# Side-chain swaps in a minibinder against a Fusobacterium Abi-like protein

The target is an Abi-like protein from Fusobacterium.

Target sequence: MQKLIKTSDELIEHMKNKGIKFNIINEIEAKKFLENNNYYFKLAAYRKNYFKKLNGEYINLEFAYLRELSIIDMELRRIVLEMALDVEHSLKVILLNDIANHFKNSSHDIVSKFLIDNIKISQDIERHSTSNYCGDLINKYSPNFPVWVLLEIISFGDLVKFYNFYSKNYKKIGDRKLLYAIRQIRNAAAHSNCLIYNLKNTNLKTKLNINVKVNKYVISLGKIKEDTRKKKLRIKFFEDFITLLYAYKIFVKSGSLVEKIRKKLKILDMRMLKNKNYFLKNEVITSAYKFFKIIIDDF

Starting minibinder sequence: SMSLEEQFEEFTSLLRFMLADEDWDEDEIFQYLLIEGFSEDAAEEIVRHKETMTKLDEEEFEKAFEELEPFIRESFMKAR

Backbone model:
């Protein structure tokens, strides 16, 4: 039998066959949201927060609930990306200042040694010499880049490699273990439509991988039972998000930036509560929100 | 607007989840691939891996996906 792309009407029937209800957003309204064919697939990811009957039908699931989670996730991703960019900027400033204060006469040598040790990065820079955005800067300073030029033209991933190289060979600055986790959640937010697609507790056999300093930070809040902390920190979103919040406090020294992020987190909290009645029967979501609330209120 | 590499990373982020998670069936994955512009033959080849990949642990899944990734990338770029 020939397989054809489903119409919006066929997608609605597919969702109804999975037990998804349309009592809050009716089928006509939902069809309008499904005009973009791949919207269904991004939305459907959030159904993982729900349980199924033996026949495969979802329990207590409305199209409206999936849409609500997707909107919350979108707002959350915007905050995560902004925080990650603030950390990236602060890291560049820290590196520039430390090099200027301690190695100013050898700063070009530091860059040259780094590029020799990381030939892939050097080759990537040369490939971008024809780009409209960075090409003029690369052509002006190649092959003897000042540190500030290098930091403008490399990716965040390569910035983390430069930080590790500098910390190993010249002077330790900051906590390099945190930067790996920030890279991961930044990439997830930039490349994933779903940070909160699965908030179910994992079984206790899953290894607790959180950074020791971040774990101590959560303990220091004094508001979270040990069992809750261990369960929630095994959820990848919470591991990464809380690591980002902790790293933000370490690297971002601007009080005005911190206050801006606090305001955005409060707005997000208000948005999460707007339709809280959708989630009252879903303990997976309500327990996750309670934990999230404690974390962001302390920030 | 996103670069082709950024588009591929966003696309594979969802595809990875669909291949790993038992709550996604082969028809849903096939439909997603068709919507993203894959040929029927390429979509069928990728979907063929679903049953096996869903059963793998995280480390085994990453290895299996890395082996499949060149085919996925080639097919994605042809669809563009």
């Amino acid at each position: 039998m020939q397989k054809l792309i489903k119409t919006s009407d066929e997608l609605i029937e597919h969702m109804k066959n999975k037990g998804i209800k349309f009592n809050i957003i009716n089928e006509i309204e939902a069809k309008k949201f499904l005009e973009n064919n791949n919207y269904y697939f991004k939305l459907a990811a959030y159904r993982k927060n729900y349980f199924k009957k033996l026949n495969g039908e979802y329990i207590n699931l409305e199209f409206a609930y999936l849409r609500e989670l997707s909107i919350i996730d979108m707002e959350l991703r915007r905050i995560v990306l902004e925080m990650a960019l603030d950390v990236e900027h602060s890291l560049k400033v820290i590196l520039l200042n430390d090099i200027a204060n301690h190695f100013k006469n050898s700063s070009h040598d530091i860059v040259s040694k780094f590029l020799i040790d990381n030939i892939k990065i050097s080759q990537d820079i040369e490939r971008h010499s024809t780009s409209n955005y960075c090409g003029d800067l690369i052509n002006k300073y190649s092959p003897n880049f000042p540190v500030w030029v290098l930091l403008e033209i490399i990716s965040f991933g390569d910035l983390v490699k430069f930080y590790n190289f500098y910390s190993k060979n010249y002077k330790k600055i900051g906590d390099r273990k945190l930067l790996y986790a920030i890279r991961q959640i930044r990439n997830a937010a930039a490349h994933s439509n779903c940070l909160i697609y699965n908030l179910k507790n994992t079984n206790l056999k899953t290894k607790l991988n959180i950074n020791v300093k971040v774990n101590k930070y959560v303990i220091s809040l004094g508001k979270i039972k040990e069992d809750t902390r261990k369960k929630k920190l095994r959820i990848k979103f919470f591991e990464d998000f809380i690591t980002l919040l902790y790293a933000y406090k370490i690297f971002v020294k601007s009080g005005s930036l911190v206050e801006k992020i606090r305001k955005k987190l409060k707005i997000l909290d208000m948005r999460m509560l707007k339709n809280k009645n959708y989630f009252l029967k879903n303990e997976v979501i309500t327990s996750a929100y309670k934990f999230f609330k404690i974390i962001i209120d302390d920030f | 607007s996103m670069s082709l590499e950024e588009q591929f990373e966003e696309f594979t982020s969802l595809l990875r989840f669909m291949l790993a998670d038992e709550d996604w069936d082969e028809d849903e994955i096939f439909q997603y691939l068709l919507i993203e512009g894959f040929s029927e033959d390429a979509a069928e080849e990728i979907v063929r891996h679903k049953e096996t990949m869903t059963k793998l642990d995280e480390e085994e899944f990453e290895k299996a996906f890395e082996e499949l990734e060149p085919f996925i990338r080639e097919s994605f770029m042809k669809a563009r």

Every structure and outcome here is a computed prediction, and none has been measured.

## Glu6Leu and Tyr32Phe

Q: Would ordering the Glu6Leu and Tyr32Phe mutant give me a better predicted binder than the starting design?

A: No, an equivalent one is predicted. In the binder's first helix, Glu6 only grazes target His191, and leucine finds no lasting partner. In the second helix, position 32 rests against target Phe41 as either tyrosine or phenylalanine, which suggests the hydroxyl adds little. Binder Gln31 loses its own contact with that target ring. The starting design remains the baseline, the best design so far, on which the next mutant is built.

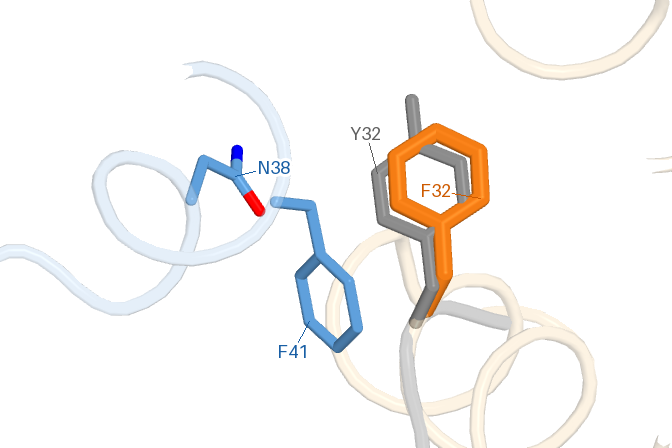
Tyr32Phe, with the old side chain in gray, the new one in orange, and target Asn38 and Phe41 in blue. The close-ups each come from a single predicted structure, whose polar contacts are dashed; the description keeps to bonds found in a majority of the models.

## Glu10Arg and Phe30Tyr

Q: With Glu10Arg and Phe30Tyr, is predicted binding tightened or loosened?

A: Seemingly neither. Glu10, in the binder's first helix, forms a salt bridge with target Lys42 and leans on target His191. Arginine keeps the histidine contact but puts a positive charge beside the lysine. In the second helix, Tyr30 retains phenylalanine's contact with target Lys3 and adds target Met1. The salt bridge may be worth little, or the swaps may offset each other. Neither is kept.

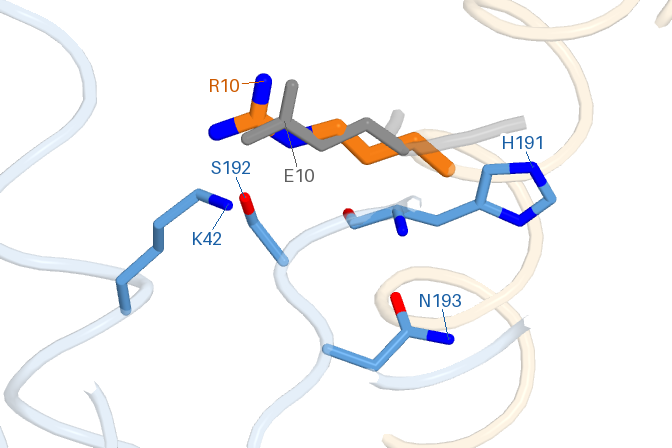
Glu10Arg with target Lys42, His191, Ser192 and Asn193.

## Asp25Gln

Q: Would you expect Asp25Gln to loosen this binder's hold on the target?

A: Yes, the predicted hold loosens. Asp25 sits in the loop between the binder's first two helices and pairs with target Lys18. Glutamine is longer and neutral, so losing that charge pair is a plausible cause. The mutant cannot be placed reliably on the target, however, so its contacts are unknown. Asp25 stays.

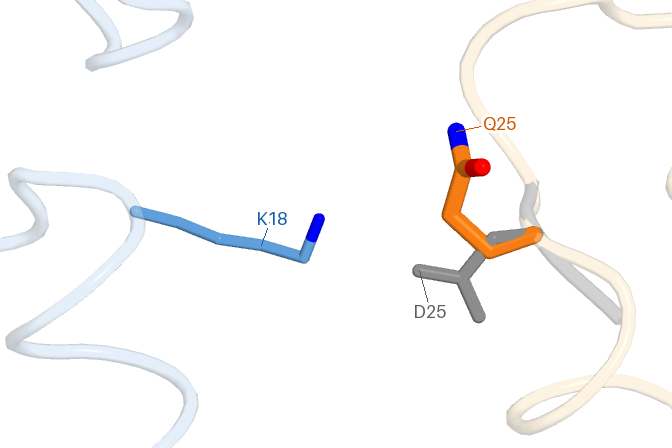
Asp25Gln with target Lys18.

## Asp21Ser

Q: How does Asp21Ser look for binding?

A: Poor; predicted binding deteriorates. Asp21, in the same binder loop, lies against target Lys48 and forms a salt bridge with it. Serine has less reach and no charge, which probably makes it a poorer partner for lysine, although the modelled complex is too uncertain to show what it does. The baseline is unchanged.

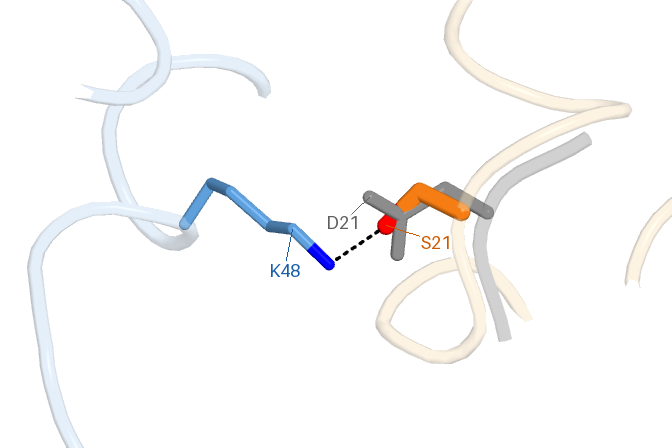
Asp21Ser with target Lys48.

## Phe30Tyr

Q: Should I expect a better binder from Phe30Tyr alone?

A: No, the prediction is for an equivalent binder. Either ring at this second-helix position rests on target Lys3, and the contact with target Met1 seen in the double mutant is absent. Since the added hydroxyl makes little difference by itself, it probably hides no large penalty from Glu10Arg in that pair. Phe30 stays.

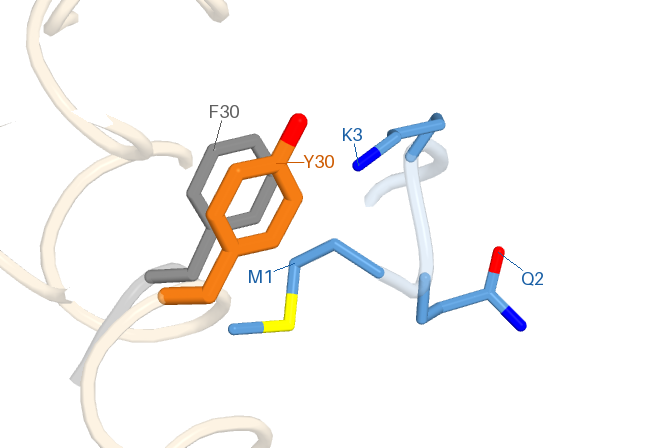
Phe30Tyr with target Met1, Gln2 and Lys3.

## Glu40Asn

Q: Does Glu40Asn tighten or loosen binding to the target?

A: It tightens it, going by the prediction. Glu40, in the binder's third helix, only brushes target Gln2 and Lys3. Asparagine settles against Gln2 and hydrogen-bonds both to it and to the backbone of Lys3. Binder Leu34 also gains contacts with target Lys3 and Leu4. The shorter amide can donate hydrogen bonds as well as accept them, which may suit this loop at the start of the target chain. Asn40 joins the baseline.

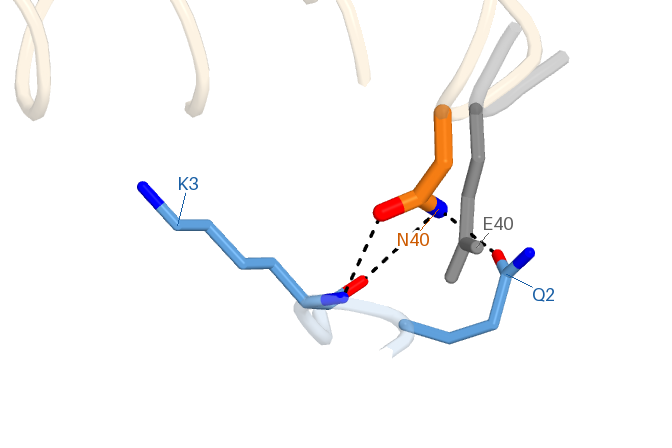
Glu40Asn with target Gln2 and Lys3.

## Asp23Gly and Gln31Gly

Q: Would you expect Asp23Gly with Gln31Gly to loosen the binder's hold?

A: Yes, the computed hold loosens greatly. In the binder's loop, Gly23 keeps a backbone hydrogen bond to target Arg47 but gives up aspartate's salt bridges to target Lys48 and Lys52. In the second helix, Gln31 hydrogen-bonds to the backbone of target Leu4 and Lys6 and lies against target Lys6 and Phe41, whereas glycine merely skims Phe41.

Binder Glu28 also trades a salt bridge with target Lys18 for a hydrogen bond to target Tyr40. Both missing side chains could matter, as could glycine's flexibility, so the blame cannot be divided. Both swaps are dropped.

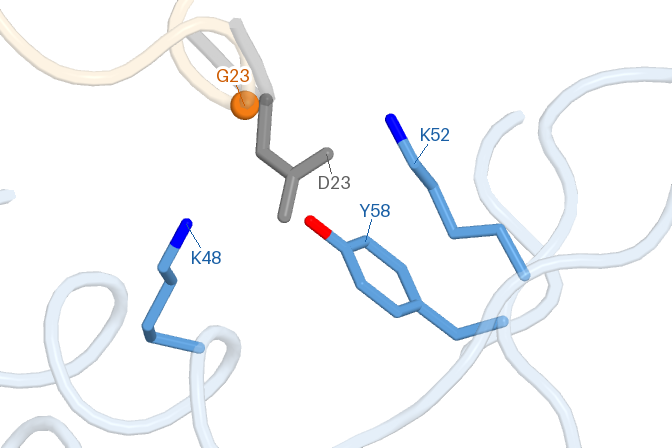
Asp23Gly with target Lys48, Lys52 and Tyr58.

## Phe17Ile

Q: How does Phe17Ile look for binding?

A: Promising: predicted binding improves. Phe17, in the binder's first helix, touches target Ala45, Lys48 and Tyr197, and isoleucine keeps only Tyr197. Meanwhile binder Ser13 comes to rest against target Asn193, and binder Glu28 loses its salt bridge to target Lys18. These contacts do not readily explain the gain, though a smaller hydrophobic side chain may let the helix seat better. Ile17 is carried forward with Asn40.

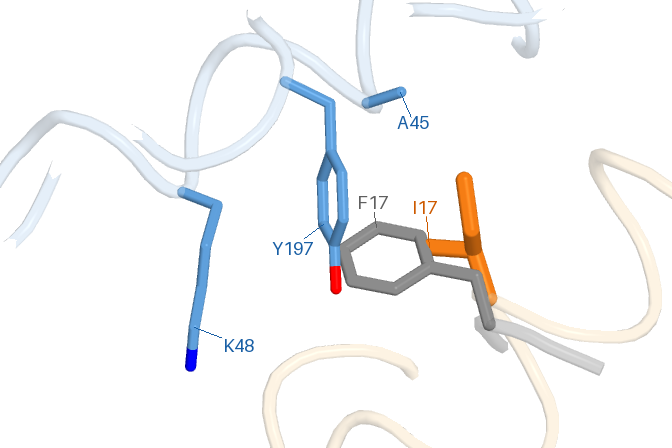
Phe17Ile with target Ala45, Lys48 and Tyr197.

## Glu36Gln and Thr52Glu

Q: Would ordering Glu36Gln with Thr52Glu give me a better predicted binder than I have now?

A: No, it is computed to be about as good. Position 36, in the binder's second helix, hydrogen-bonds to target Asn38 as either acid or amide, so the charge appears dispensable. Position 52, in the third helix, has no persistent target contact before or after. The baseline stands.

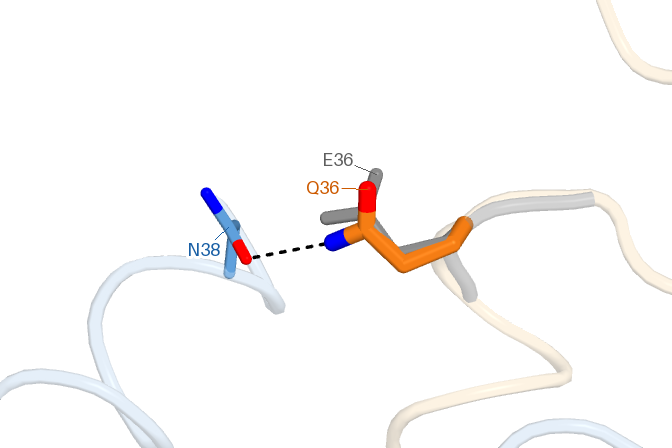
Glu36Gln with target Asn38.

## Ser13Gly and Ile35Ser

Q: With Ser13Gly and Ile35Ser, is binding tightened or loosened?

A: Tightened, as modelled. In the binder's first helix, Ser13 touches and hydrogen-bonds to target Asn193, which glycine hardly reaches. In the second helix, Ile35 lies against target Ile5, Asn37, Asn38 and Phe41, and serine replaces that packing with a hydrogen bond to Asn38. Binder Trp24 loses contact with target Phe41 and gains it with target Arg47.

A small polar group may suit the target asparagines near binder position 35, or less bulk may ease the overall fit, but neither swap can be credited alone. Both enter the baseline.

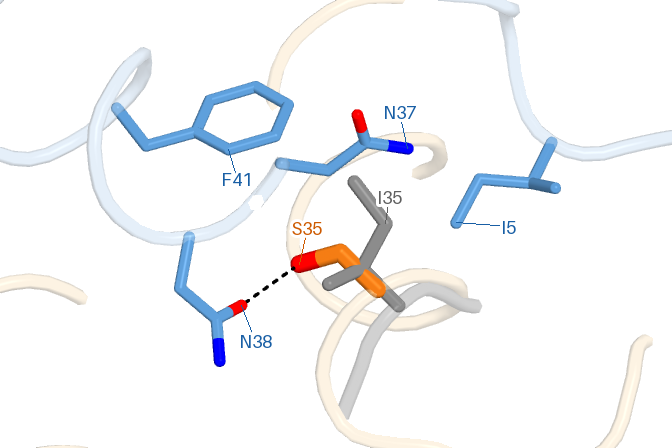
Ile35Ser with target Ile5, Asn37, Asn38 and Phe41.

## Tyr32Leu and Asn40Ala

Q: Would you expect the Tyr32Leu and Asn40Ala mutant to hold the target more loosely?

A: Yes, a looser hold is predicted. Leucine at binder position 32 still meets target Phe41, but alanine at binder position 40 loses asparagine's contact with target Gln2 and its hydrogen bonds to Gln2 and the target Lys3 backbone. That loss fits the earlier gain from Glu40Asn, although removing the aromatic ring at position 32 may also cost something. Neither swap is kept.

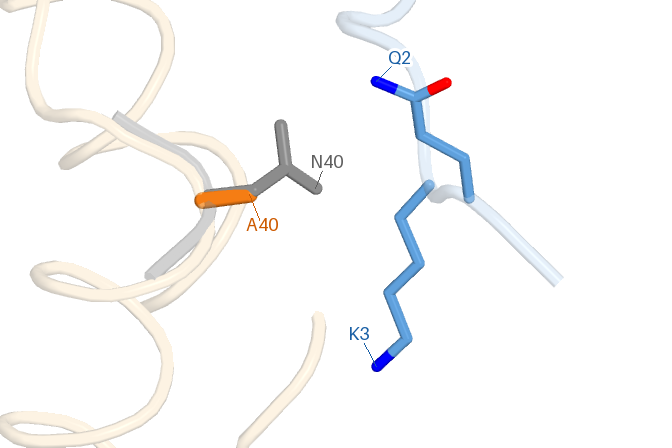
Asn40Ala with target Gln2 and Lys3.

## Ile17Asn and Glu28Met

Q: How do Ile17Asn and Glu28Met look for binding?

A: Very poor; predicted binding deteriorates sharply. Binder Asn17 still touches target Tyr197, but offers the ring a polar amide instead of a hydrocarbon. Glu28, in the binder's second helix, hydrogen-bonds to target His14 and forms a salt bridge with target Arg47. Methionine makes neither bond, and instead nestles among target Lys6, His14, Tyr40 and Phe41.

Elsewhere, binder Trp24 exchanges target Ala45 for Phe41, binder Gln31 picks up target Ile5, and binder Ser35 loses its hydrogen bond to target Asn38. The new packing apparently cannot make up for mismatched polarity at one or both swapped sites. The baseline keeps Ile17 and Glu28.

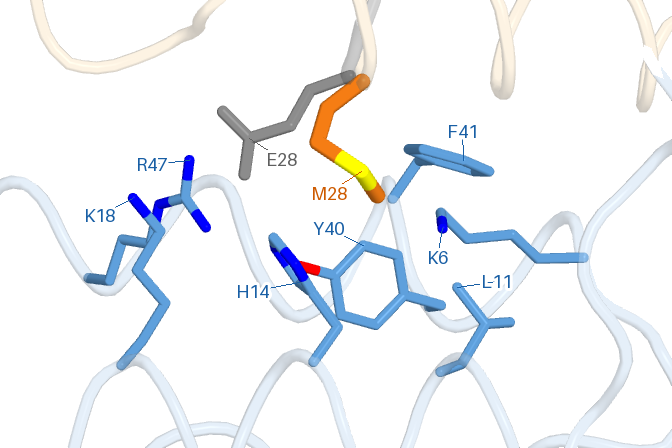
Glu28Met with nearby target residues, including Lys6, His14, Tyr40, Phe41 and Arg47.

## Glu22Asp

Q: Should I expect Glu22Asp to give me a better binder than the baseline?

A: No, an equivalent one is expected. Glu22, in the binder's loop, has no stable partner on the target, and aspartate only grazes target Lys48. The swap preserves the charge at a position that seems peripheral, unlike its two neighbors. Glu22 stays.

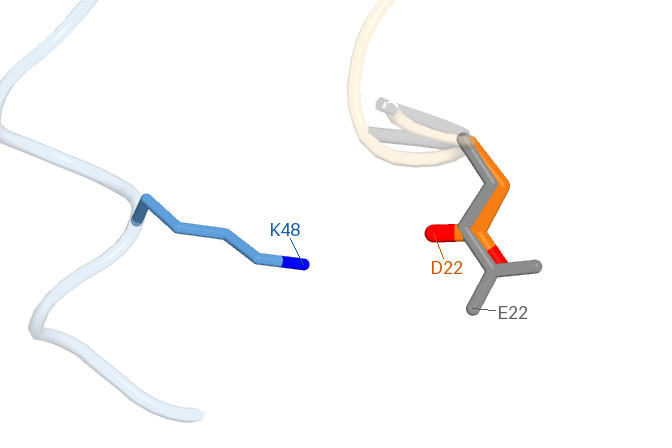
Glu22Asp with target Lys48.

## Gly13Met

Q: With Gly13Met, is binding tightened or loosened?

A: Loosened, by the look of the prediction. Methionine in the binder's first helix presses against target Asn193, which glycine scarcely meets, while binder Glu10 loses contact with target Ser192. The long side chain may prop the helix away from this target loop, so an added contact need not be a benefit. Gly13 stays.

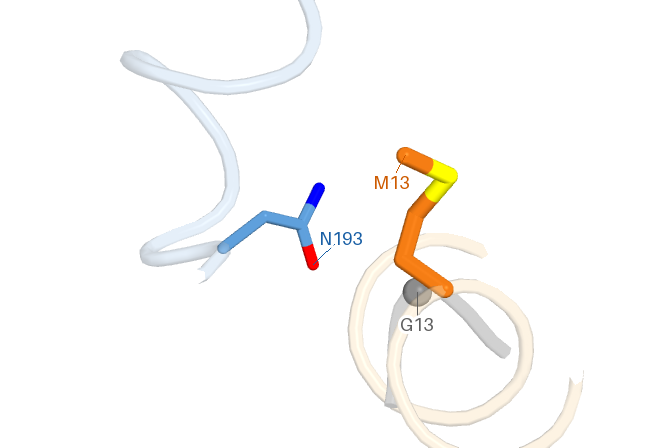
Gly13Met with target Asn193.

## The resulting design

The best design overall carries Ser13Gly, Phe17Ile, Ile35Ser and Glu40Asn. It is predicted to bind far better than the starting design, and its interface is modelled with confidence.

Final sequence: SMSLEEQFEEFTGLLRIMLADEDWDEDEIFQYLLSEGFSNDAAEEIVRHKETMTKLDEEEFEKAFEELEPFIRESFMKAR

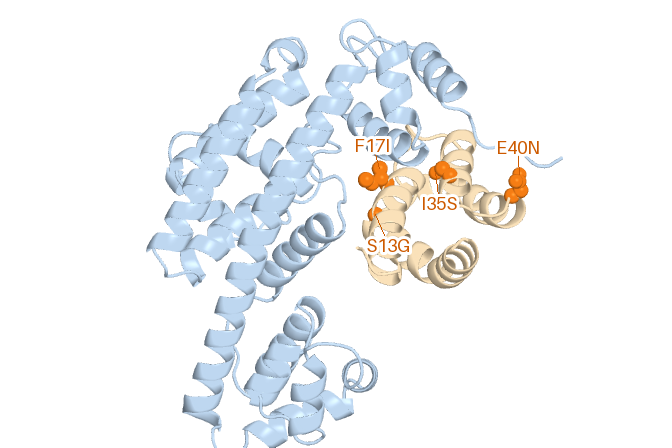
The final complex, with the target in pale blue, the binder in pale orange, and side chains that differ from the start as orange spheres.

## What this target wants from a binder

The predictions favor an acidic binder loop facing the target's lysines: Asp21 for Lys48, and Asp23 for Lys48 and Lys52. Binder Asp25 is also worth keeping, although its initial salt bridge is absent from the final model. Beside it, binder Trp24 covers target Ala44, Ala45 and Arg47.

In the binder's first helix, the predictions favor isoleucine over phenylalanine at position 17, against target Tyr197, and glycine over methionine at position 13. Binder Glu9 and Glu10 lean on target His191, while hydrophobic Leu14 and Met18 join the second helix's Tyr32 around target Phe41.

Further along, the favored design relies on well-placed polar groups: Glu28 for target His14 and Arg47, Gln31 for the backbone of target Leu4 and Lys6, Ser35 and an acid or amide at position 36 for target Asn38, and Asn40 for target Gln2 and Lys3. Positions 28, 31, 35 and 36 are tested only in paired swaps, so their individual roles are less certain.

The predictions disfavor neutral replacements for binder Asp21 or Asp25 and bulk at position 13. They also disfavor three pairs of swaps: Tyr32Leu with Asn40Ala and, most strongly, Asp23Gly with Gln31Gly and Ile17Asn with Glu28Met.